Engineer: How does a nanobody grip a patch where hydrophobic helix surfaces lie among acidic side chains? The target is a putative lactose-specific phosphotransferase enzyme IIA component from Amygdalobacter.

Target sequence: MDDLELIFCQIIAQAGTAKSNYIEAMRCAREADFAKAESLINEANPAFMKAHEAHRELLVKEADGEKIPFSLLLMHAEDQLNSAEIFKTISEETLATMCTLLAKK

Starting nanobody: QVQLVESGGGLVQPGGRLRLSCAASGFSLKYAALQWYRQSPGTERELVAAISWLTGETDYGDSVKGRFTISRDNAKTTVYLEMNSLKPEDTATYYCSAKYGLDEYWGRGTQVTVSS

Computed backbone of the complex, before any changes:
């Protein structure tokens, strides 16, 4: 596995871990288990940061003039990172929404 | 361990003012709602004021609107209740409470007595 494919796989693995935890956090928020929901978000954030750091290495290489070849694995890595970022935001907004609604009761 | 510690109660004359503080610790406040309740002997606890930590949105019981103000200090993790134009009817034990999803936490209370 070459260096670029290792970076792609790291993005996919870390984004997948982060996304799984963000999704489970929303499930806990629906059940009003805020302590578990926040714990899952806090566990997801380091994985999300690692995926972002690996992706930034690709951006730096391209900015330095290195050609990053197109591949389906690269496109998958980009899609999984974007998906993880979306679920990060949605999980935080879900918990905030539940917090607001439960406080009014 | 979650702790809510009230302070600032005391004896005050009608028309006076008092400020209660509730120091919160032991959990993430981001998704908590903080509340002041009061209770006189022989009565049920009554909601006085509430604040969402996240949004700062407030709510008040009808009997205290316009006289009491709830506020927060994020840096000190503290919630305040400013009580103005106090009446003998405001005499009660005042409790700080936090709702955090399914969990509900209570302080020990601080006594407020409004009497001449």
């Amino acid at each position: 596995m070459d260096d670029l494919e290792l970076i792609f796989c790291q993005i996919i693995a870390q984004a997948g871990t982060a996304k799984s935890n963000y999704i489970e956090a929303m499930r806990c928020a629906r059940e009003a288990d805020f302590a578990k929901a926040e714990s899952l978000i806090n566990e997801a954030n380091p994985a999300f940061m690692k995926a972002h750091e690996a992706h930034r290495e690709l951006l730096v290489k391209e900015a330095d003039g290195e050609k990053i070849p197109f591949s389906l694995l690269l496109m998958h890595a980009e899609d999984q990172l974007n998906s993880a970022e979306i679920f990060k935001t949605i999980s935080e907004e879900t918990l905030a929404t539940m917090c607001t609604l439960l406080a009014k009761k | 361990q979650v702790q809510l510690v009230e302070s600032g109660g005391g004896l005050v004359q009608p028309g006076g003012r008092l400020r209660l503080s509730c120091a919160a610790s032991g959990f993430s406040l981001k998704y908590a709602a903080l509340q002041w309740y009061r209770q006189s002997p022989g009565t049920e606890r009554e909601l006085v004021a509430a604040i969402s930590w996240l949004t700062g949105e407030t709510d008040y019981g009808d009997s205290v609107k316009g006289r009491f103000t709830i506020s927060r200090d994020n840096a000190k993790t503290t919630v305040y209740l400013e009580m103005n134009s106090l009446k003998p009817e405001d005499t009660a034990t005042y409790y700080c409470s936090a709702k955090y999803g399914l969990d509900e936490y209570w302080g020990r209370g601080t006594q407020v007595t409004v009497s001449s």

Analyst: It has to cover the nonpolar surface while leaving the carboxylates water or hydrogen-bond partners. Every structure and binding outcome here is computed, not measured. Numbering runs sequentially along each chain, not by an antibody scheme.

In the binder's CDR1, S28 hydrogen-bonds to target E38, and Y31 rests on target F34, E38, L95, A96 and C99. L54 in CDR2 meets target A96. In CDR3, Y100 lies against target F34, A35 and E38, hydrogen-bonding to the last, while binder L102 pairs backbones with target loop residue A32.

Engineer: Does changing Y to L at position 100 and L to V at 102 make it a weaker binder?

Analyst: Yes, it is predicted to be weaker. Leucine still touches target F34 and A35 but, lacking a hydroxyl, loses the bond to E38. Valine keeps the backbone pairing, while binder D103 ends up near the like-charged target D33. Either the lost bond or repulsion could contribute.

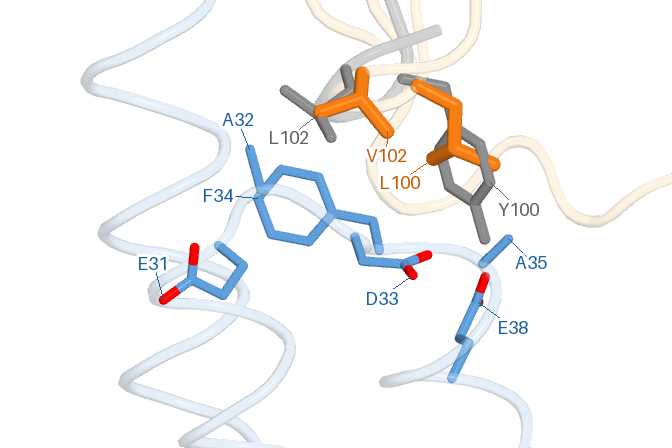
Y to L at 100 and L to V at 102 near target A32, D33, F34 and E38, with old side chains gray, new ones orange and target residues blue. Here and below, any dashes link polar atoms that lie close in one sampled model; the discussion ignores those that don't recur across predictions.

Engineer: Characterise the outcome of Y to W at position 31 with K to N at 99.

Analyst: Predicted binding is greatly impaired, with no reliable pose. Binder K99 has no steady contact to lose, so the larger ring may fit poorly where Y31 bridges the target helices, though neither substitution is isolated.

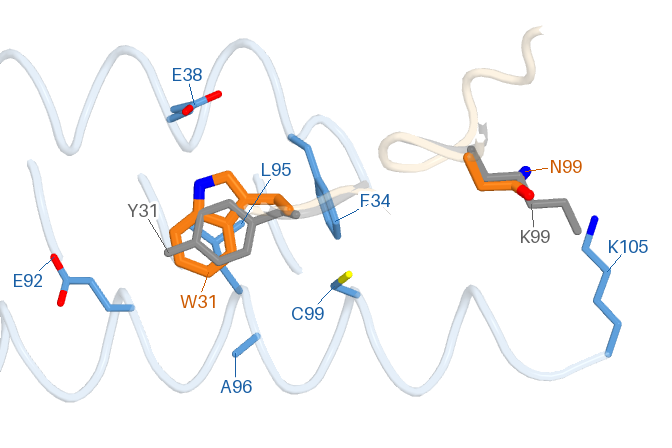
Y to W at 31 and K to N at 99, with target F34, E38, L95 and K105.

Engineer: Does Y to L at position 31 with Y to M at 100 reduce binding?

Analyst: Yes, sharply, in the prediction, and the placement becomes uncertain. Both rings against target F34 and E38 disappear, suggesting that hydrophobicity alone is insufficient.

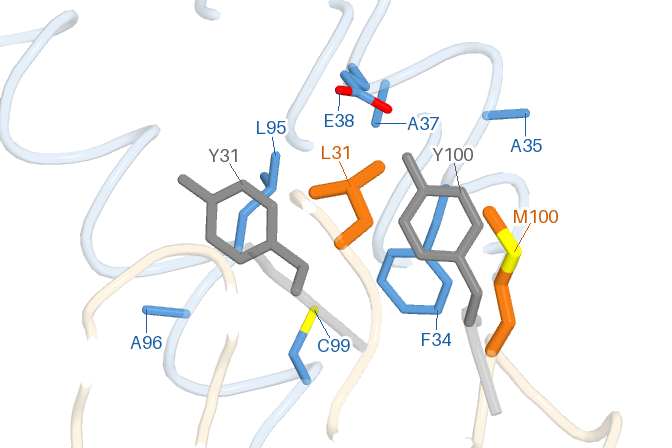
Y to L at 31 and Y to M at 100, with target F34, A35 and E38.

Engineer: Can you help me understand how A to L at position 32, E to Q at 57 and Y to K at 100 affect recognition?

Analyst: Modelled recognition suffers badly, leaving no dependable pose. Binder A32 and E57 only graze the target in the current lead. Lysine could in principle pair with target E38, but probably cannot replace the ring's packing.

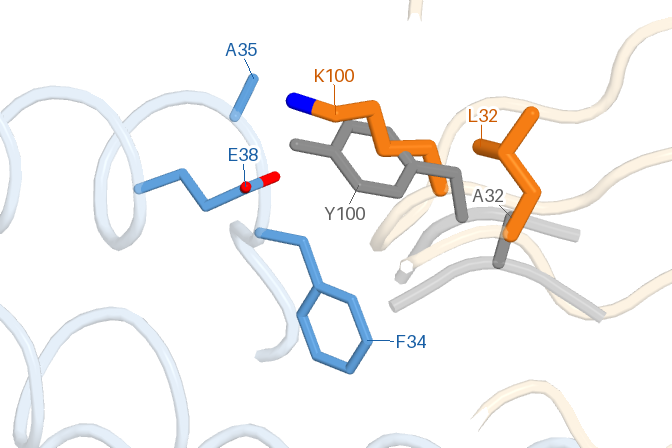
Y to K at 100 and A to L at 32, laid onto the earlier pose near target F34, A35 and E38.

Engineer: Is the binder weaker with Y to G at position 31 and L to E at 102?

Analyst: Yes, far weaker by prediction, with no settled pose. Glycine removes a broadly packed ring, and glutamate would bring negative charge toward target D33. Both plausibly hurt.

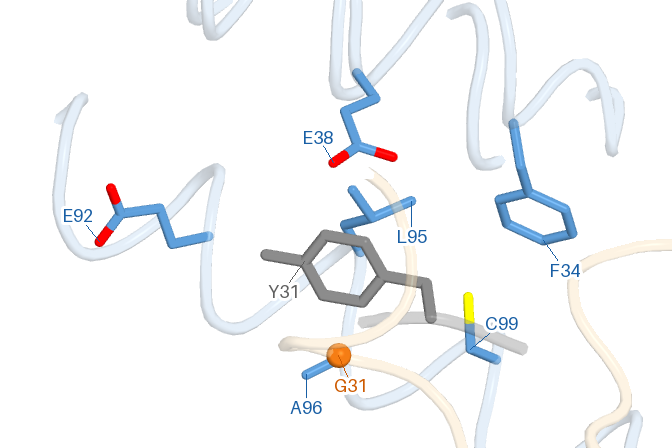
Y to G at 31, with target F34, E38, L95 and C99.

Engineer: Characterise L to R at position 54 with D to N at 103.

Analyst: Predicted binding improves, and this becomes the current lead. Arginine touches target A96 as leucine does, and binder position 103 has no steady contact either way, so contacts don't explain the gain. Making the binder less negative may suit this acidic site.

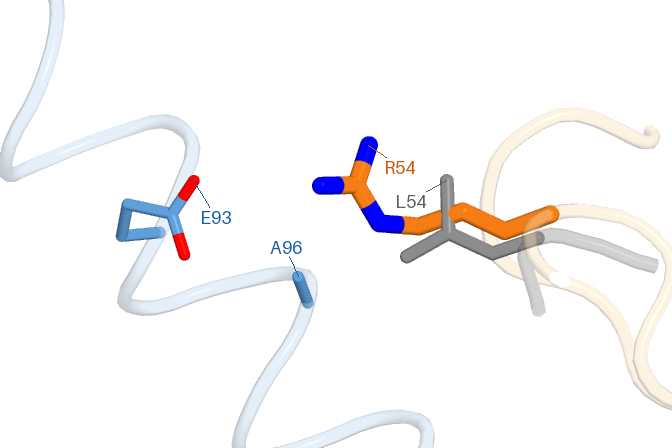
L to R at 54, with target E93 and A96.

Engineer: Does A to N at position 32 with G to S at 101 reduce binding?

Analyst: Yes, the computed loss is large, and no pose is convincing. Binder A32 brushes target C99, and G101 skims target A32, F34 and L102. Larger, polar side chains may be unwelcome so close to nonpolar surface.

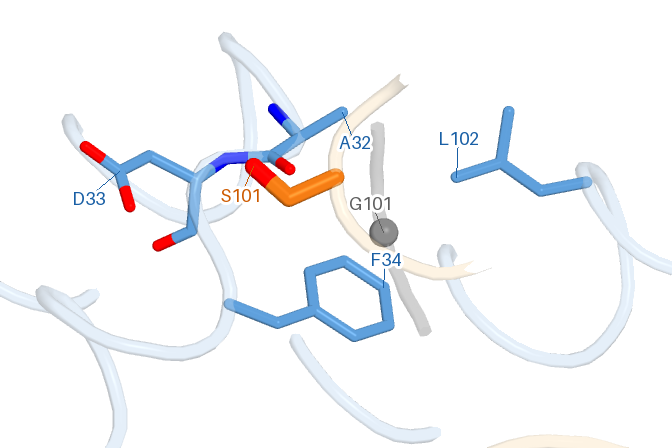
G to S at 101, laid onto the earlier pose near target A32, F34 and L102.

Engineer: What do R to L at position 54 and L to F at 102 do to recognition?

Analyst: Predicted recognition improves, giving a new current lead that retains N103. The restored leucine still meets target A96, so arginine is not essential. Phenylalanine keeps the backbone bond to target A32 and extends its packing to D33, perhaps because a flat ring covers that loop better.

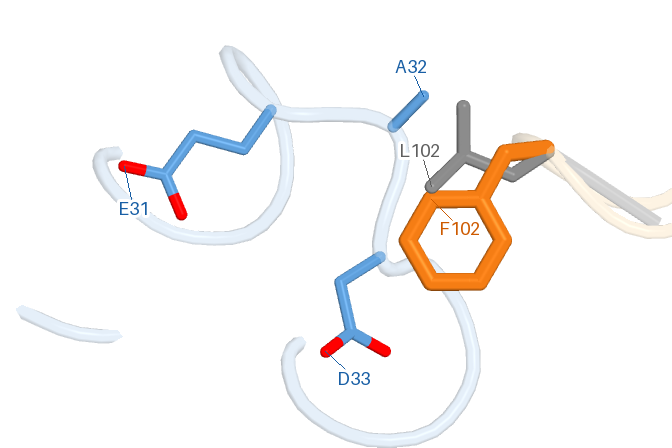
L to F at 102, with target E31, A32 and D33.

Engineer: Do S to I at position 52, K to R at 99 and F to Y at 102 weaken the binder?

Analyst: No, it is predicted to be stronger, and all three pass into the current lead. Isoleucine reaches target C99, where serine has no steady contact. Arginine settles against target L102, which lysine only brushes, and tyrosine preserves phenylalanine's contacts. The added packing may outweigh binder Y31 slipping off target C99 and L54 easing away from A96.

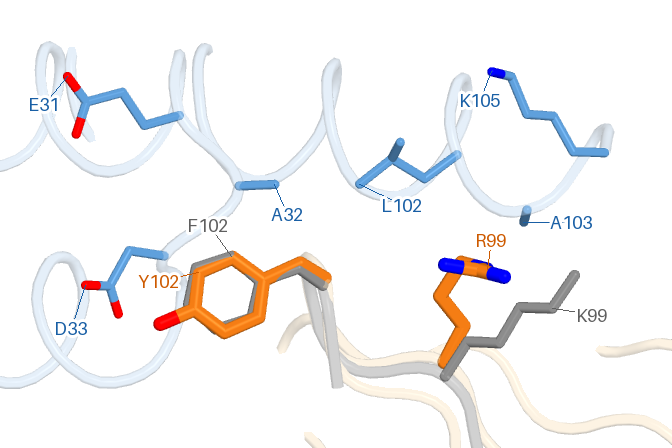
F to Y at 102 and K to R at 99, with target A32, D33, L102 and K105.

Engineer: Characterise S to T at position 28 with G to A at 101.

Analyst: Predicted binding is severely impaired, with no trustworthy pose. Each substitution adds just a methyl group, which might disturb the bond from S28 to target E38 or alter how CDR3 lies around G101.

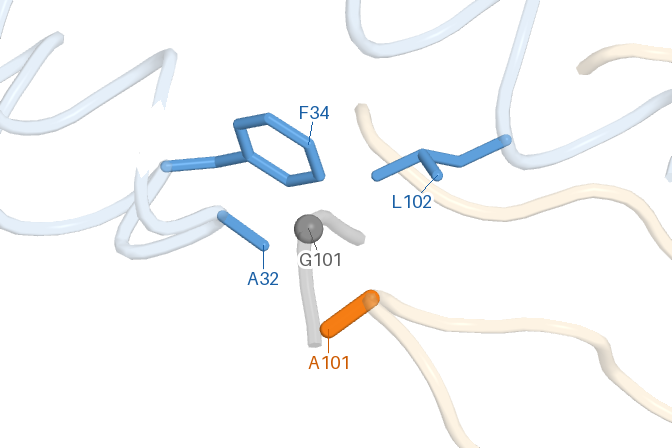
G to A at 101, with target A32, F34 and L102.

Engineer: Do Y to E at position 31, I to Y at 52 and G to S at 101 reduce binding?

Analyst: Yes, greatly, in the model, and the pose is unresolved. Glutamate in place of the ring would face target E38, a likely repulsion. The contact with target C99 and the CDR3 glycine change too, so the cause is ambiguous.

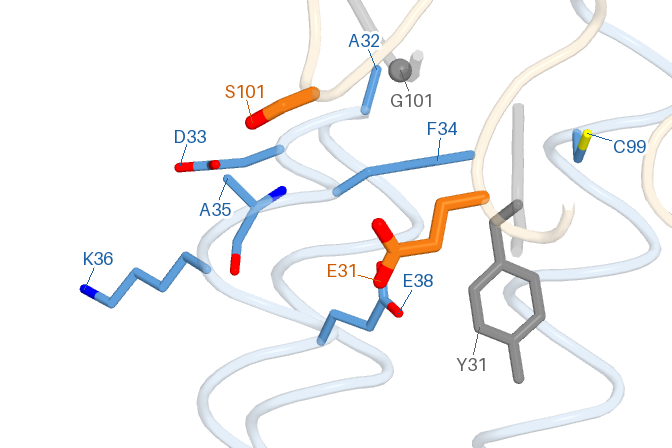
Y to E at 31 and G to S at 101, laid onto the earlier pose near target F34, E38 and C99.

Engineer: How is recognition affected by L to Y at position 54 with R to F at 99?

Analyst: It is predicted to suffer heavily, with no credible pose. Binder L54 now only grazes target A96, while R99 rests on target L102. Rigid rings may fit these spots poorly, and a positive charge is lost.

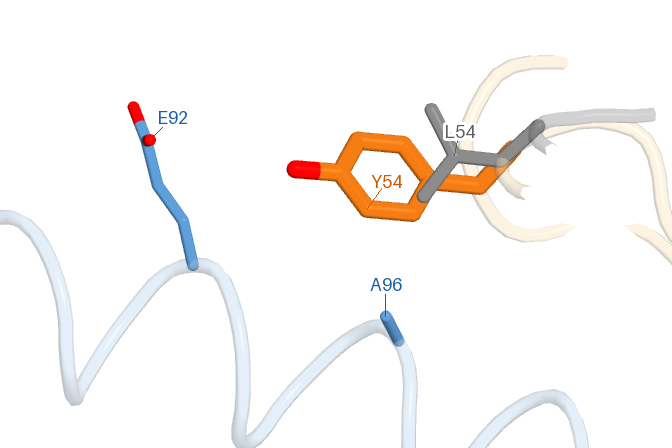
L to Y at 54, with target E92 and A96.

Engineer: Is the binder weaker with K to S at position 30, Y to H at 31 and Y to A at 100?

Analyst: Yes, much weaker by prediction, and its placement is unclear. Binder K30 hardly meets the target, but Y100 in the current lead hydrogen-bonds to both target E38 and the backbone of F34. Alanine can do neither, and histidine offers less nonpolar surface than Y31.

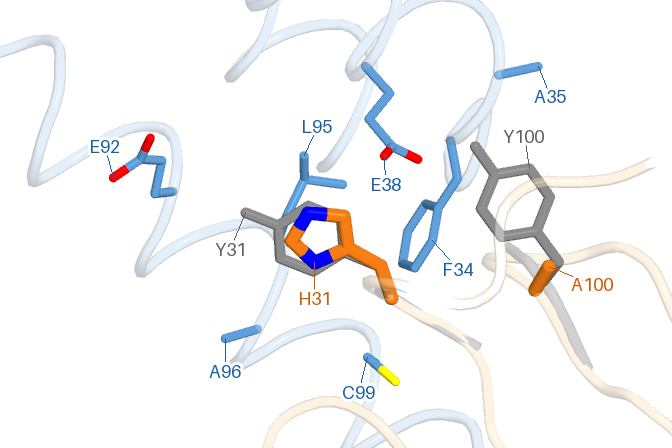
Y to H at 31 and Y to A at 100, laid onto the earlier pose near target F34, E38 and L95.

Engineer: Characterise Y to F at position 31, G to W at 101 and Y to T at 102.

Analyst: Predicted binding is greatly impaired, although a pose forms. Tryptophan lies across target F34, L95, M98, C99 and L102 and hydrogen-bonds to E38, while binder E57 gains a salt bridge to target K104. But both binder F31 and Y100 lose target F34, threonine loses the backbone pairing with target A32, and R99 leaves target L102. The new contacts apparently cannot repay those displaced.

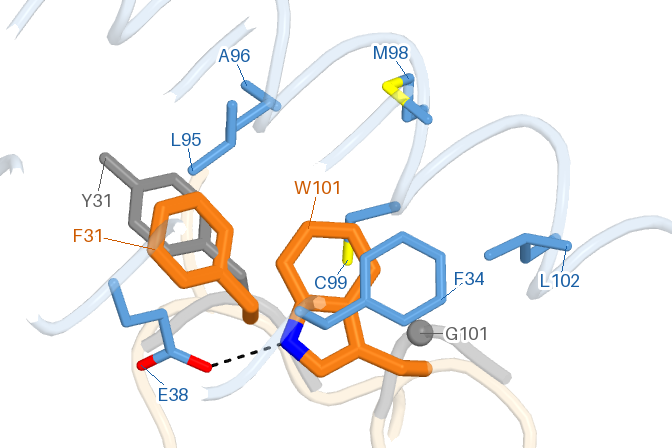
Y to F at 31 and G to W at 101, with target F34, E38, L95 and M98.

Engineer: Does S to K at position 28 with G to I at 101 reduce binding?

Analyst: Yes, predicted binding falls steeply, with no reliable pose. Lysine removes serine's short-range bond to target E38 despite offering a complementary charge, and branched isoleucine may distort the loop at the glycine.

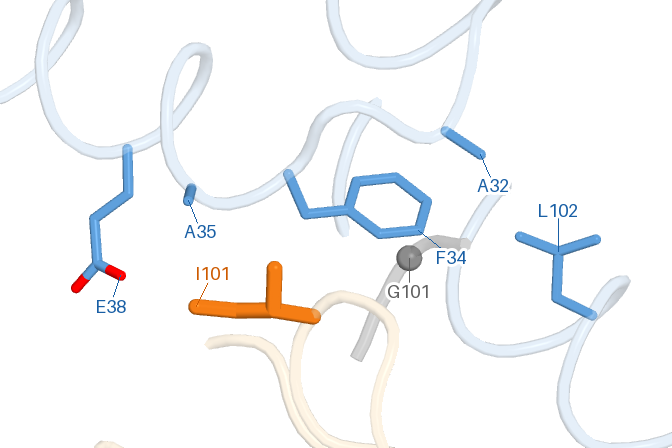
G to I at 101, with target A32, F34 and L102.

Engineer: Help me understand recognition with Y to L at position 31 and R to F at 99.

Analyst: Modelled recognition is far poorer, and no pose is secure. The ring on target F34 and L95 goes, as does the arginine on target L102. Each substitution also appears in an earlier poor variant, but never alone.

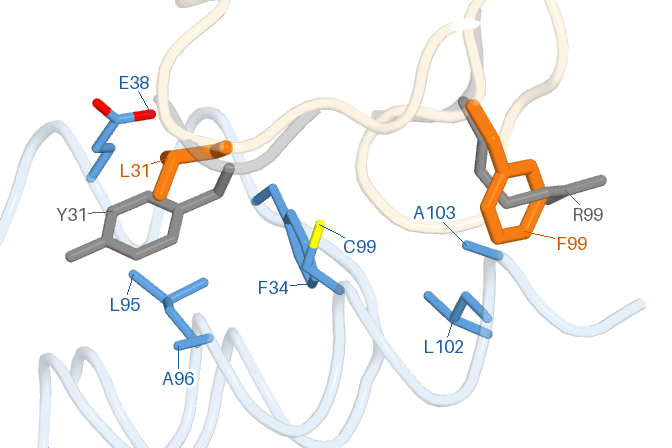
Y to L at 31 and R to F at 99, laid onto the earlier pose near target F34, L95 and L102.

Engineer: Do Y to E at position 31 and Y to F at 102 weaken the binder?

Analyst: Yes, it is expected to be far weaker, with no dependable pose. Binder F102 holds the target loop in an earlier lead, so suspicion falls on glutamate, which would put charge between nonpolar residues and target E38.

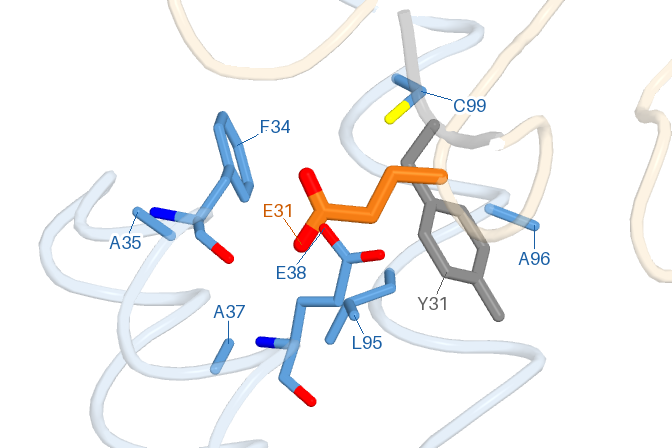
Y to E at 31, with target F34, E38 and L95.

Engineer: Characterise Y to N at position 31 with G to S at 101.

Analyst: Computed binding is badly impaired, and the pose is uncertain. Small, polar asparagine probably cannot span target F34 and L95, and serine may restrict the glycine's backbone freedom.

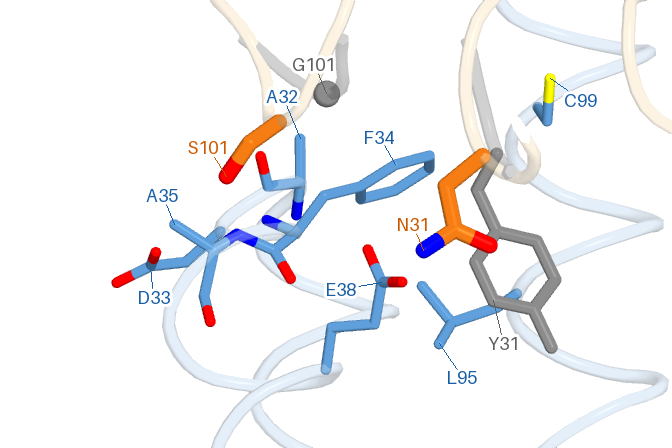
Y to N at 31 and G to S at 101, laid onto the earlier pose near target F34, E38 and L95.

Engineer: Does I to W at position 52 with Y to H at 102 reduce binding?

Analyst: Yes, predicted binding falls, though the pose survives. Tryptophan hydrogen-bonds to the backbone of target C99 and extends its packing to T100, A103 and K104, while histidine keeps tyrosine's contacts. The contacts don't explain the decline.

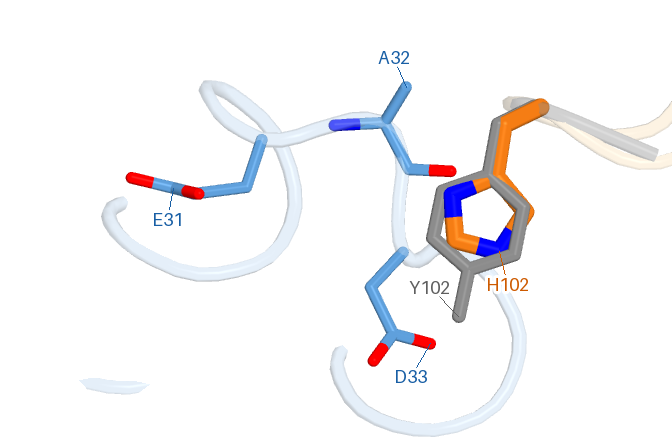
Y to H at 102, with target E31, A32 and D33.

Engineer: Which design is best overall?

Analyst: The one carrying S to I at position 52, K to R at 99, L to Y at 102 and D to N at 103. It is predicted to bind far better than the start, with a confidently modelled interface.

Final nanobody: QVQLVESGGGLVQPGGRLRLSCAASGFSLKYAALQWYRQSPGTERELVAAIIWLTGETDYGDSVKGRFTISRDNAKTTVYLEMNSLKPEDTATYYCSARYGYNEYWGRGTQVTVSS

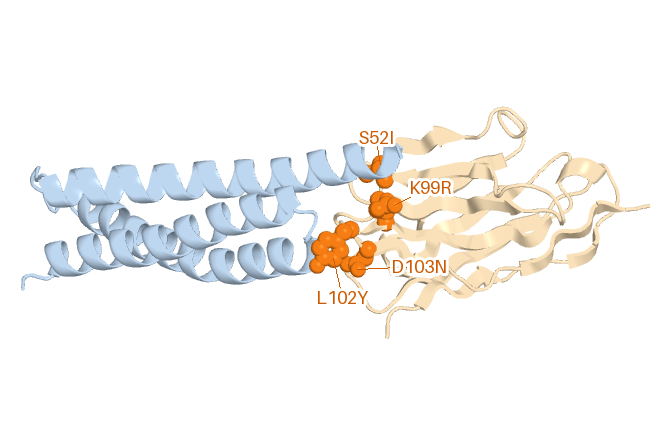
The final complex, with the target pale blue, the binder pale orange and side chains that differ from the start as orange spheres.

Engineer: What does this target want from a binder?

Analyst: The predictions favor tyrosines at binder positions 31 and 100 around target F34 and E38, the first packing across the helices and the second supplying hydrogen bonds. S28 also bonds to target E38. They favor glycine at 101, then tyrosine or phenylalanine at 102, covering target A32 and D33 with the backbone pairing intact. Isoleucine at 52 and arginine at 99 add packing on target C99 and L102, and neutral asparagine at 103 may spare repulsion from target D33.

They argue against replacing Y31, Y100 or G101, placing acids near the target's carboxylates, or adding bulk merely to gain contacts. Since the substitutions come in groups, each single-position preference remains an inference.